# Fitting a minibinder to an archaeal SCP2 domain

A tyrosine stands out from a helix of the target, an SCP2 domain-containing protein from a Candidatus Lokiarchaeota archaeon. Its ring offers a broad surface beside a strip of hydrophobic side chains, with lysines farther along. None of the binders here has been made or tested, and both the structures and the binding effects are computed.

The target sequence is: MSVKEKVCVKILMNIMNYASGEITKFDNDFKSRLKGLEETIVWKVGDDISFHTEIKNDTIKGSEGDSENPTLTFEISDVKTALNLFTGKIDIVDSMDKIKIIGNAEKVQKLNFILDTVKEYIGDLSNR

The starting binder, with 69 residues and four helices, is: RRRLRRRQEEFVRGYPQNEDNRAAFRDARREIREAGEDVEDVAEFLSDVLKALGFSDELVSVAVGLLLA

This is the structural model for those sequences.
């Protein structure tokens, strides 16, 4: 994986995690759907990238790096798959040969609303 | 839609002011330089990738600006 691909994935993940946390400050429906969720999610892209997302106390925060006791881990085989997943262009179900889930996979459906909301928020903002 | 536009403007304004986000970009610049690459070339690549993924022009500009800072 080249440095420019690695940096792009890390920056994208930072933007997505920051956006999800900011939405909790003004979107009451989004914040209420976070109630009671306590997850430590690890994202691994290829062999070189680790990122984690903490969902706790109705907030979301993410940072680069692994975490010791994840409740859910996504291992994503390549950068293109990761970029498409994080922007909502593909679902995990459509890419099971490229995305490995470690942990309780039923939680993925409970957490999909996060990606959907973030995509709407930071996607094509110049739309009609 | 005006509510969404206002929230997006707040996001674009707040993202580059957050110290954790700024630190992430400083770390990215260091990583690029340690690999012997030109930060401007990576910023151009980042811009192309984010635009292709459907990010707003404003957010792309903020991200590129942080990387070049």
């Amino acid at each position: 994986m080249s440095v420019k691909e690695k940096v792009c994935v890390k920056i994208l993940m930072n933007i997505m995690n920051y956006a999800s946390g900011e939405i909790t400050k003004f979107d009451n429906d989004f914040k209420s759907r976070l109630k009671g969720l306590e997850e430590t999610i690890v994202w691994k892209v290829g062999d070189d990238i680790s990122f984690h997302t903490e969902i706790k106390n109705d907030t979301i925060k993410g940072s680069e790096g692994d975490s010791e006791n994840p409740t859910l881990t996504f291992e994503i085989s390549d950068v293109k798959t990761a970029l498409n997943l994080f922007t909502g262009k593909i679902d995990i179900v459509d890419s099971m040969d490229k995305i490995k889930i470690i942990g309780n996979a039923e939680k993925v459906q409970k957490l999909n609303f996060i990606l959907d909301t973030v995509k709407e928020y930071i996607g094509d903002l110049s739309n009609r | 839609r005006r509510r969404l536009r206002r929230r997006q403007e707040e996001f674009v304004r707040g993202y580059p002011q957050n110290e954790d986000n700024r630190a992430a970009f400083r770390d990215a610049r260091r990583e690029i330089r340690e690999a012997g690459e030109d930060v401007e070339d990576v910023a151009e690549f980042l811009s192309d990738v984010l635009k292709a993924l459907g990010f707003s022009d404003e957010l792309v500009s903020v991200a590129v600006g942080l990387l070049l800072a």

That tyrosine is target Y18, and binder F11, Y15, N18 and N21 gather around it. Each candidate applies swaps to the binder and is compared with the parent sequence, meaning the best design so far.

## 1. E37R

If E37R were adopted, would it be worth keeping? Not especially; predicted binding barely changes.

This binder loop position rests against target V3 with either side chain. Arginine also brings a positive charge near target K4, but any repulsion seems to cost little. The parent sequence keeps E37.

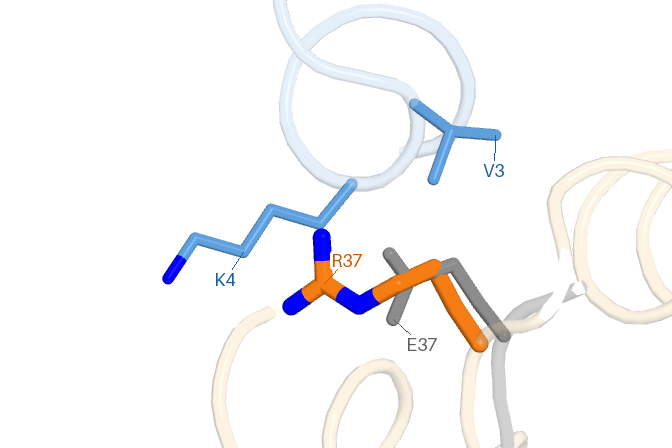
E37R is shown near target V3 and K4, with the old side chain gray, the new one orange and target residues blue. Only one of the repeated predictions is pictured each time, with dashes for its possible hydrogen bonds; only those that persist from model to model count as bonds in the text.

## 2. E31M and A52K

Does the variant with E31M and A52K hold the target more tightly? Seemingly not; its modelled grip stays similar.

In the binder's second helix, E31 forms salt bridges with target K6 and K10. Methionine gives these up but lies against both lysines, whose long stems offer nonpolar surface. In the third helix, position 52 keeps its hydrogen bond to target K89, which uses the binder's backbone. Neither swap is kept.

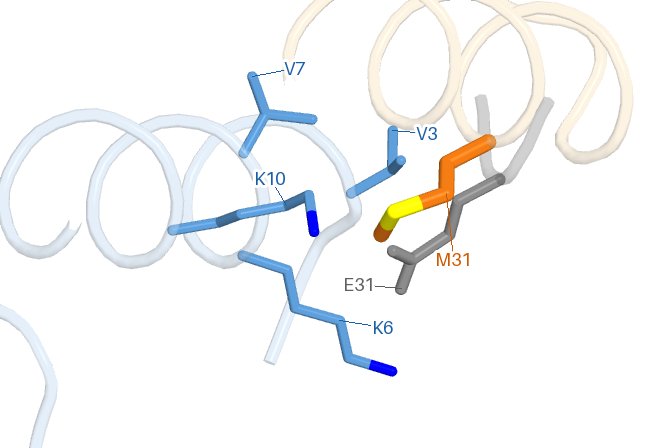
E31M is shown with target V3, K6, V7 and K10.

## 3. L53K

Does L53K weaken or strengthen the binder's grip? Neither; the predicted grip is essentially unchanged.

L53, in the third helix, nestles against target L83, T87 and K89. Lysine retains T87 and hydrogen-bonds to target N84, while the backbone bond from binder A52 to K89 disappears. The new polar contact may offset the losses. L53 stays.

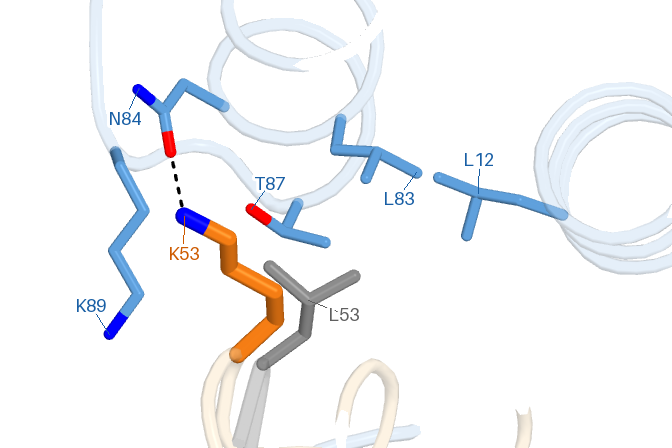
L53K is shown with target L12, L83, N84, T87 and K89.

## 4. F55I

Would F55I be worth keeping? Yes, predicted binding improves with it.

From the loop after the third helix, F55 reaches target L12, I15 and I122. The smaller isoleucine touches only I122. Elsewhere, binder Y15 settles against target N14 and binder V49 against target C8, while binder Q8 loses its side-on contact with target Y121 and A52 its bond to K89. Less bulk may let the binder seat better, though the contacts alone do not explain the gain. F55I joins the parent sequence.

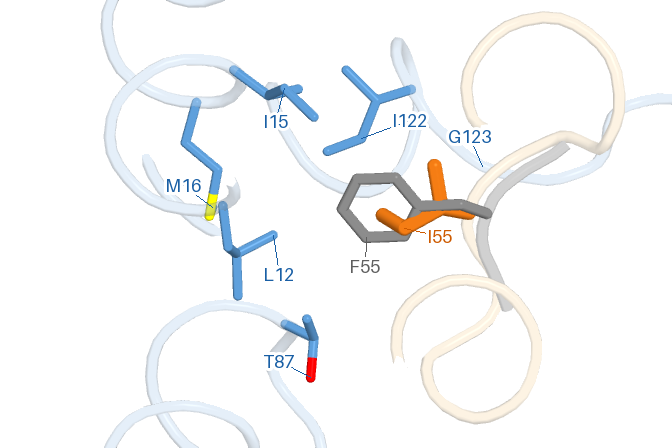
F55I is shown with target L12, I15, M16, T87, I122 and G123.

## 5. L53M and L67F

Do L53M and L67F together give a tighter hold? Seemingly not; the modelled grip loosens.

Methionine at 53 keeps target T87 and exchanges L83 and K89 for L12 and F86. In the fourth helix, L67 only grazes target I11, whereas phenylalanine reaches target V7. Binder V42 loses its own contact with V7, so the ring may be crowding its neighbors. This candidate cannot separate the two effects, and both swaps are dropped.

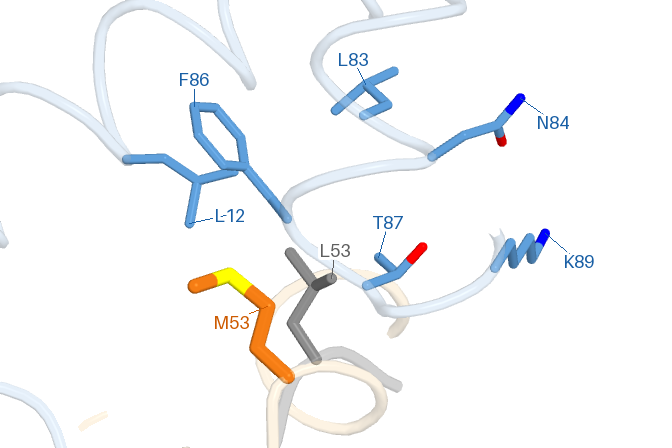
L53M is shown with target L12, L83, N84, F86, T87 and K89.

## 6. F25Y

Is the grip weaker or stronger with F25Y? Neither; it is predicted to be much the same.

Both rings lie against target I11 from the second helix. Tyrosine's added hydroxyl finds no hydrogen-bond partner on the target, which may be why it offers nothing extra. F25 remains in the parent sequence.

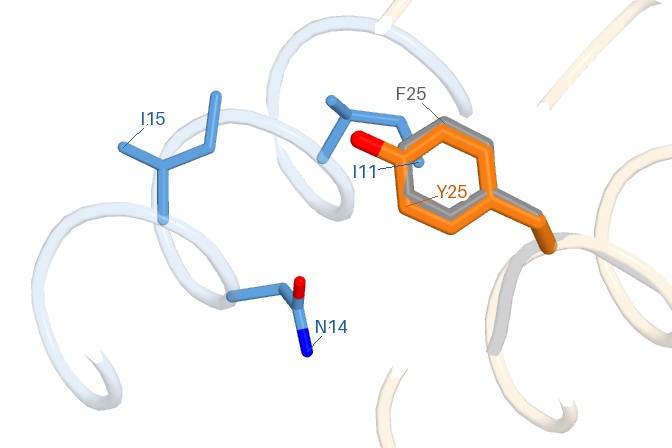
F25Y is shown with target I11, N14 and I15.

## 7. Q8K and L53R

If Q8K and L53R were adopted, would binding benefit? Not especially; the prediction barely moves.

Q8, in the first helix, hydrogen-bonds to the target backbone at Y121 and G123 and touches L125. Lysine keeps the G123 bond and leans against Y121. Arginine at 53 retains target L83 and T87 and, like lysine before it, bonds to N84. That spot appears to accept a long stem with a polar tip. Neither swap is carried forward.

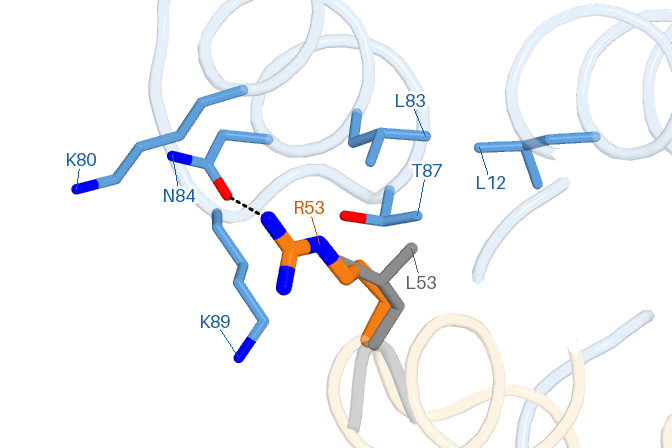
L53R is shown with target L12, K80, L83, N84, T87 and K89.

## 8. F45Y

Does the F45Y variant cling more tightly? Seemingly not; its computed grip stays similar.

This third-helix ring covers target K4, E5 and C8 with or without the hydroxyl. Despite the charged residues nearby, tyrosine makes no new hydrogen bond to the target. F45 stays.

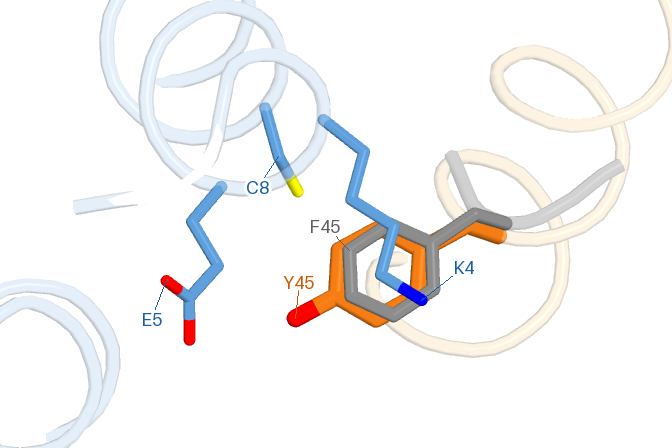
F45Y is shown with target K4, E5 and C8.

## 9. N18D and L67D

Do N18D and L67D weaken or strengthen the grip? They weaken it greatly, in the prediction.

Binder position 18, in the loop after the first helix, still touches target Y18 as aspartate. D67 makes no lasting target contact. The small changes in contacts hardly account for so large a drop. Placing a charge where leucine may support the binder's hydrophobic interior could be costly, but N18D could contribute too. Both are discarded.

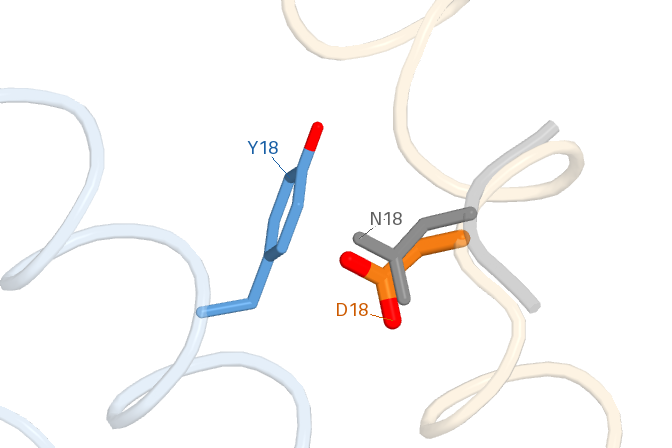
N18D is shown beside target Y18.

## 10. G14T

Would G14T earn a place in the binder? Not especially; predicted binding hardly changes.

Glycine, late in the first helix, only brushes target Y18, and threonine does no more. The added side chain apparently gains too little purchase to matter, so G14 remains.

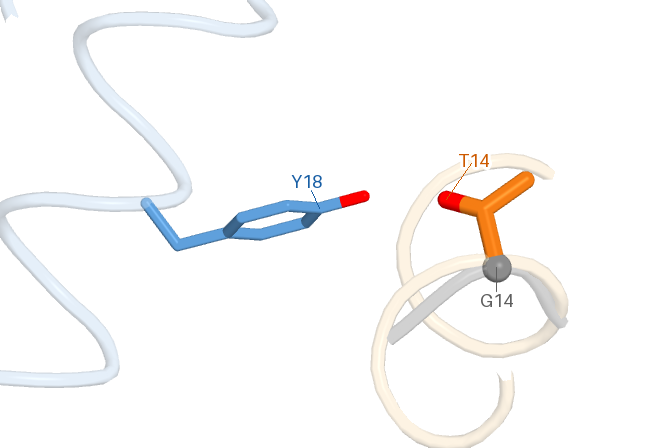
G14T is shown beside target Y18.

## 11. L4W

Does L4W tighten the hold on the target? Seemingly not; the modelled hold is about the same.

In the parent sequence, L4 sits early in the first helix against target E120 and L125. Tryptophan keeps E120, leaves L125 and spreads over T117 and Y121. Binder Q8 gains contact with Y121 as binder R7 loses it, so the large ring seems mainly to redistribute contacts. L4 stays.

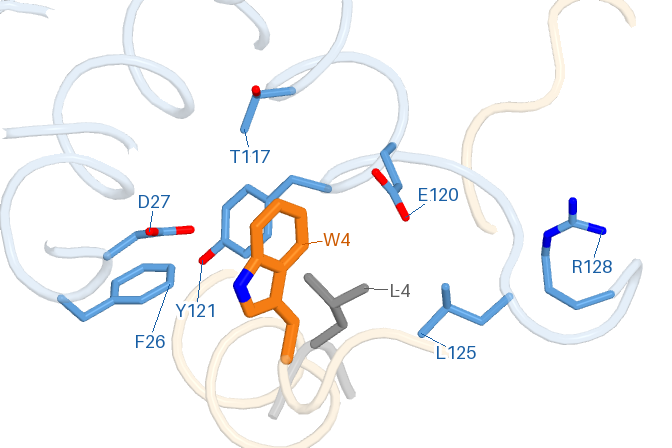
L4W is shown with target F26, D27, T117, E120, Y121, L125 and R128.

## 12. L4F

Which way does L4F move the grip? Neither way; it is predicted to be essentially unchanged.

Phenylalanine meets target F26, E120 and Y121 and gives up L125. Again binder R7 loses Y121. An aromatic ring suits these aromatic neighbors, but may simply take over surface the binder already covers. The swap is not kept.

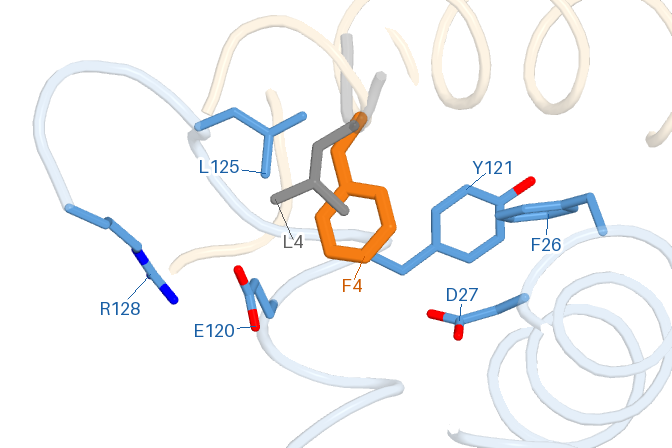
L4F is shown with target F26, D27, E120, Y121, L125 and R128.

## 13. E37Q

If E37Q were adopted, would it help? Not especially; computed binding barely changes.

Glutamine touches target V3 just as glutamate does. Negative, positive and neutral side chains have now fared alike here, suggesting that charge matters little at this loop position. E37 remains.

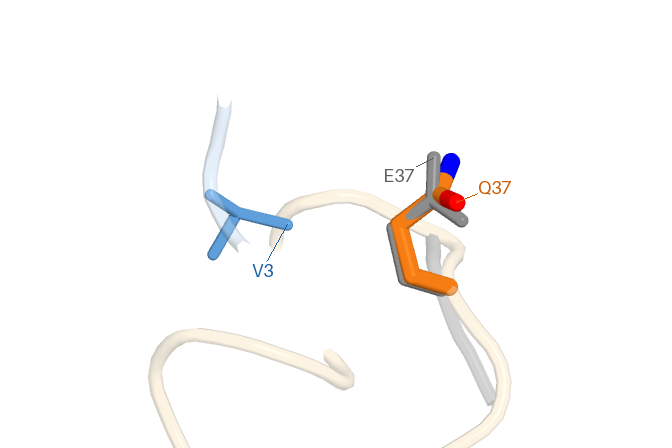
E37Q is shown beside target V3.

## 14. L4I and L53M

Does the variant with L4I and L53M hold on more firmly? Seemingly not; its predicted grip stays similar.

Isoleucine preserves leucine's contacts with target E120 and L125. M53 again trades target L83 and K89 for L12 and F86 while keeping T87. Since methionine is tolerated here, L67F becomes the likelier cause of the decline in candidate 5, although neither candidate tests L53M alone. The parent sequence is unchanged.

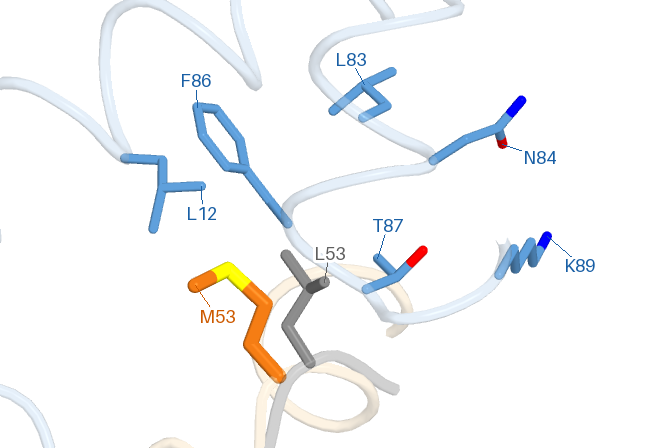
L53M is shown with target L12, L83, N84, F86, T87 and K89.

## 15. F45W

Does F45W loosen or tighten the grip? Neither; the modelled grip is much as before.

The larger ring covers the same target K4, E5 and C8. Elsewhere, binder E31 loses its salt bridge to target K6, and binder V42 loses target V7. This patch seems to accept different aromatics without rewarding size. F45 stays.

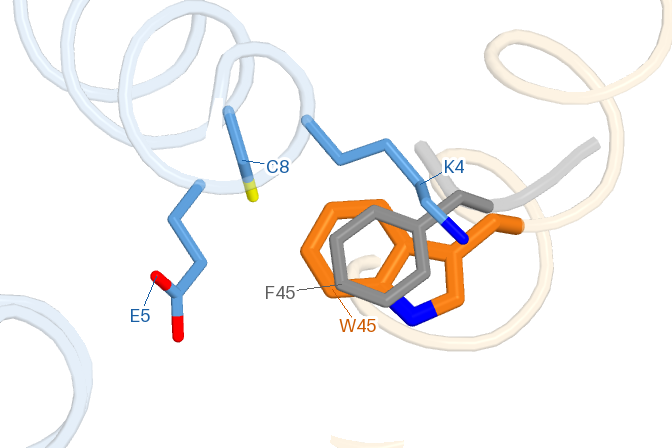
F45W is shown with target K4, E5 and C8.

## 16. F11L and F25H

Would F11L and F25H be worth keeping together? Yes, binding is predicted to improve.

F11, in the first helix, lies against target Y18, A19 and I122. Leucine touches Y18 and E22 instead, and the binder backbone at both 11 and 15 now hydrogen-bonds to target Y18. H25 keeps the contact with target I11 using a smaller, more polar ring. Some contacts fade, including binder I55 with target I122.

Reduced bulk may let the first helix settle around the tyrosine, but neither swap is tested alone, so the credit is shared. Both enter the parent sequence.

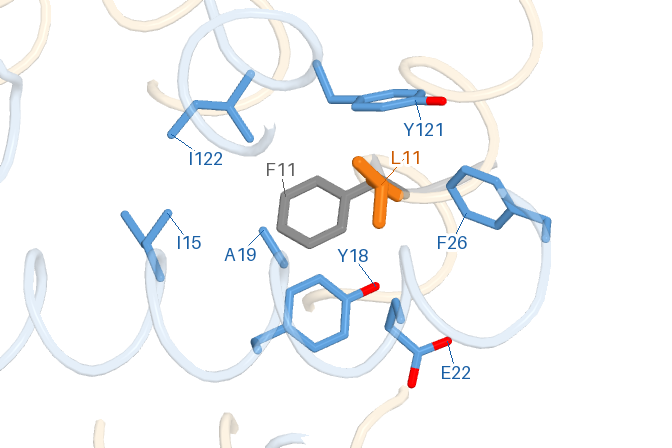
F11L is shown with target I15, Y18, A19, E22, F26, Y121 and I122.

## 17. A24F

Does the A24F variant grip more tightly? Seemingly not; its computed grip stays similar.

A24, in the second helix, scarcely reaches target N14. Phenylalanine extends to target K10, I11, N14 and F51, while binder A28 loses target V7 and binder R5 loses target L125. The wider footprint brings no clear predicted gain, and A24 stays.

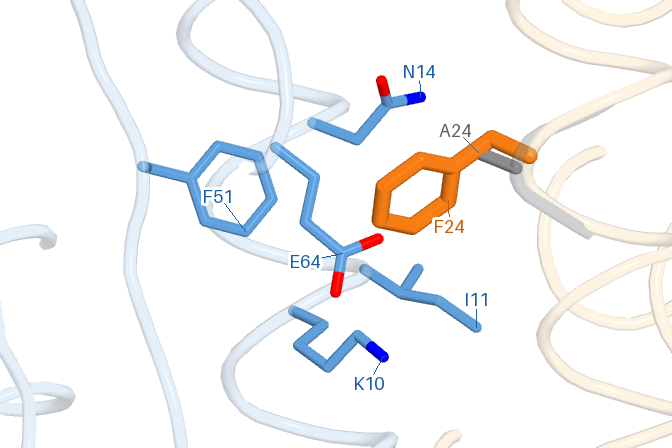
A24F is shown with target K10, I11, N14, F51 and E64.

## What this target wants

The best design is candidate 16, which carries F11L, F25H and F55I. It is predicted to bind far better than the starting binder, and its modelled interface is a confident one.

Its sequence is: RRRLRRRQEELVRGYPQNEDNRAAHRDARREIREAGEDVEDVAEFLSDVLKALGISDELVSVAVGLLLA

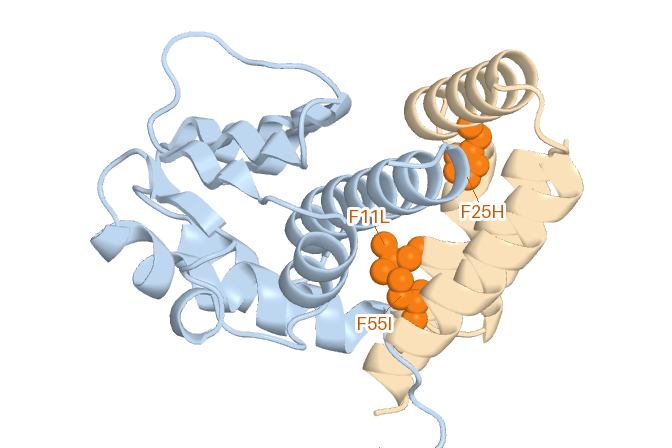
The whole final complex is shown with the target pale blue, the binder pale orange and the side chains that differ from the start as orange spheres.

The predictions favor a close fit around target Y18, supplied by binder L11, Y15, N18 and N21, with Y15 and N21 also hydrogen-bonding to target N14. The strip of target V7, C8, I11 and L12 is covered by mostly nonpolar binder residues: A28, I32, V42, F45, L46, V49 and L50, joined by the ring of H25. Beside it, binder E31 pairs with target K6 and K10.

Near the target's far end, binder L4 and R7 lean on Y121, and binder L59 on I122. Binder Q8, G54 and S56 hydrogen-bond to the target backbone there. Many of these positions are never varied, so their roles rest on the modelled structure alone.

Where swaps are tried, the predictions favor isoleucine over phenylalanine at binder position 55, and leucine at 11 together with histidine at 25. They tolerate various hydrophobic residues at 4, aromatics at 45, any charge at 37, and long polar or nonpolar side chains at 53. They give no reason to add bulk at 4, 24 or 45 merely to cover more surface. They also favor leaving L67 alone and, above all, avoiding the pairing of N18D with L67D: both weakened candidates replace that leucine, though always alongside another swap.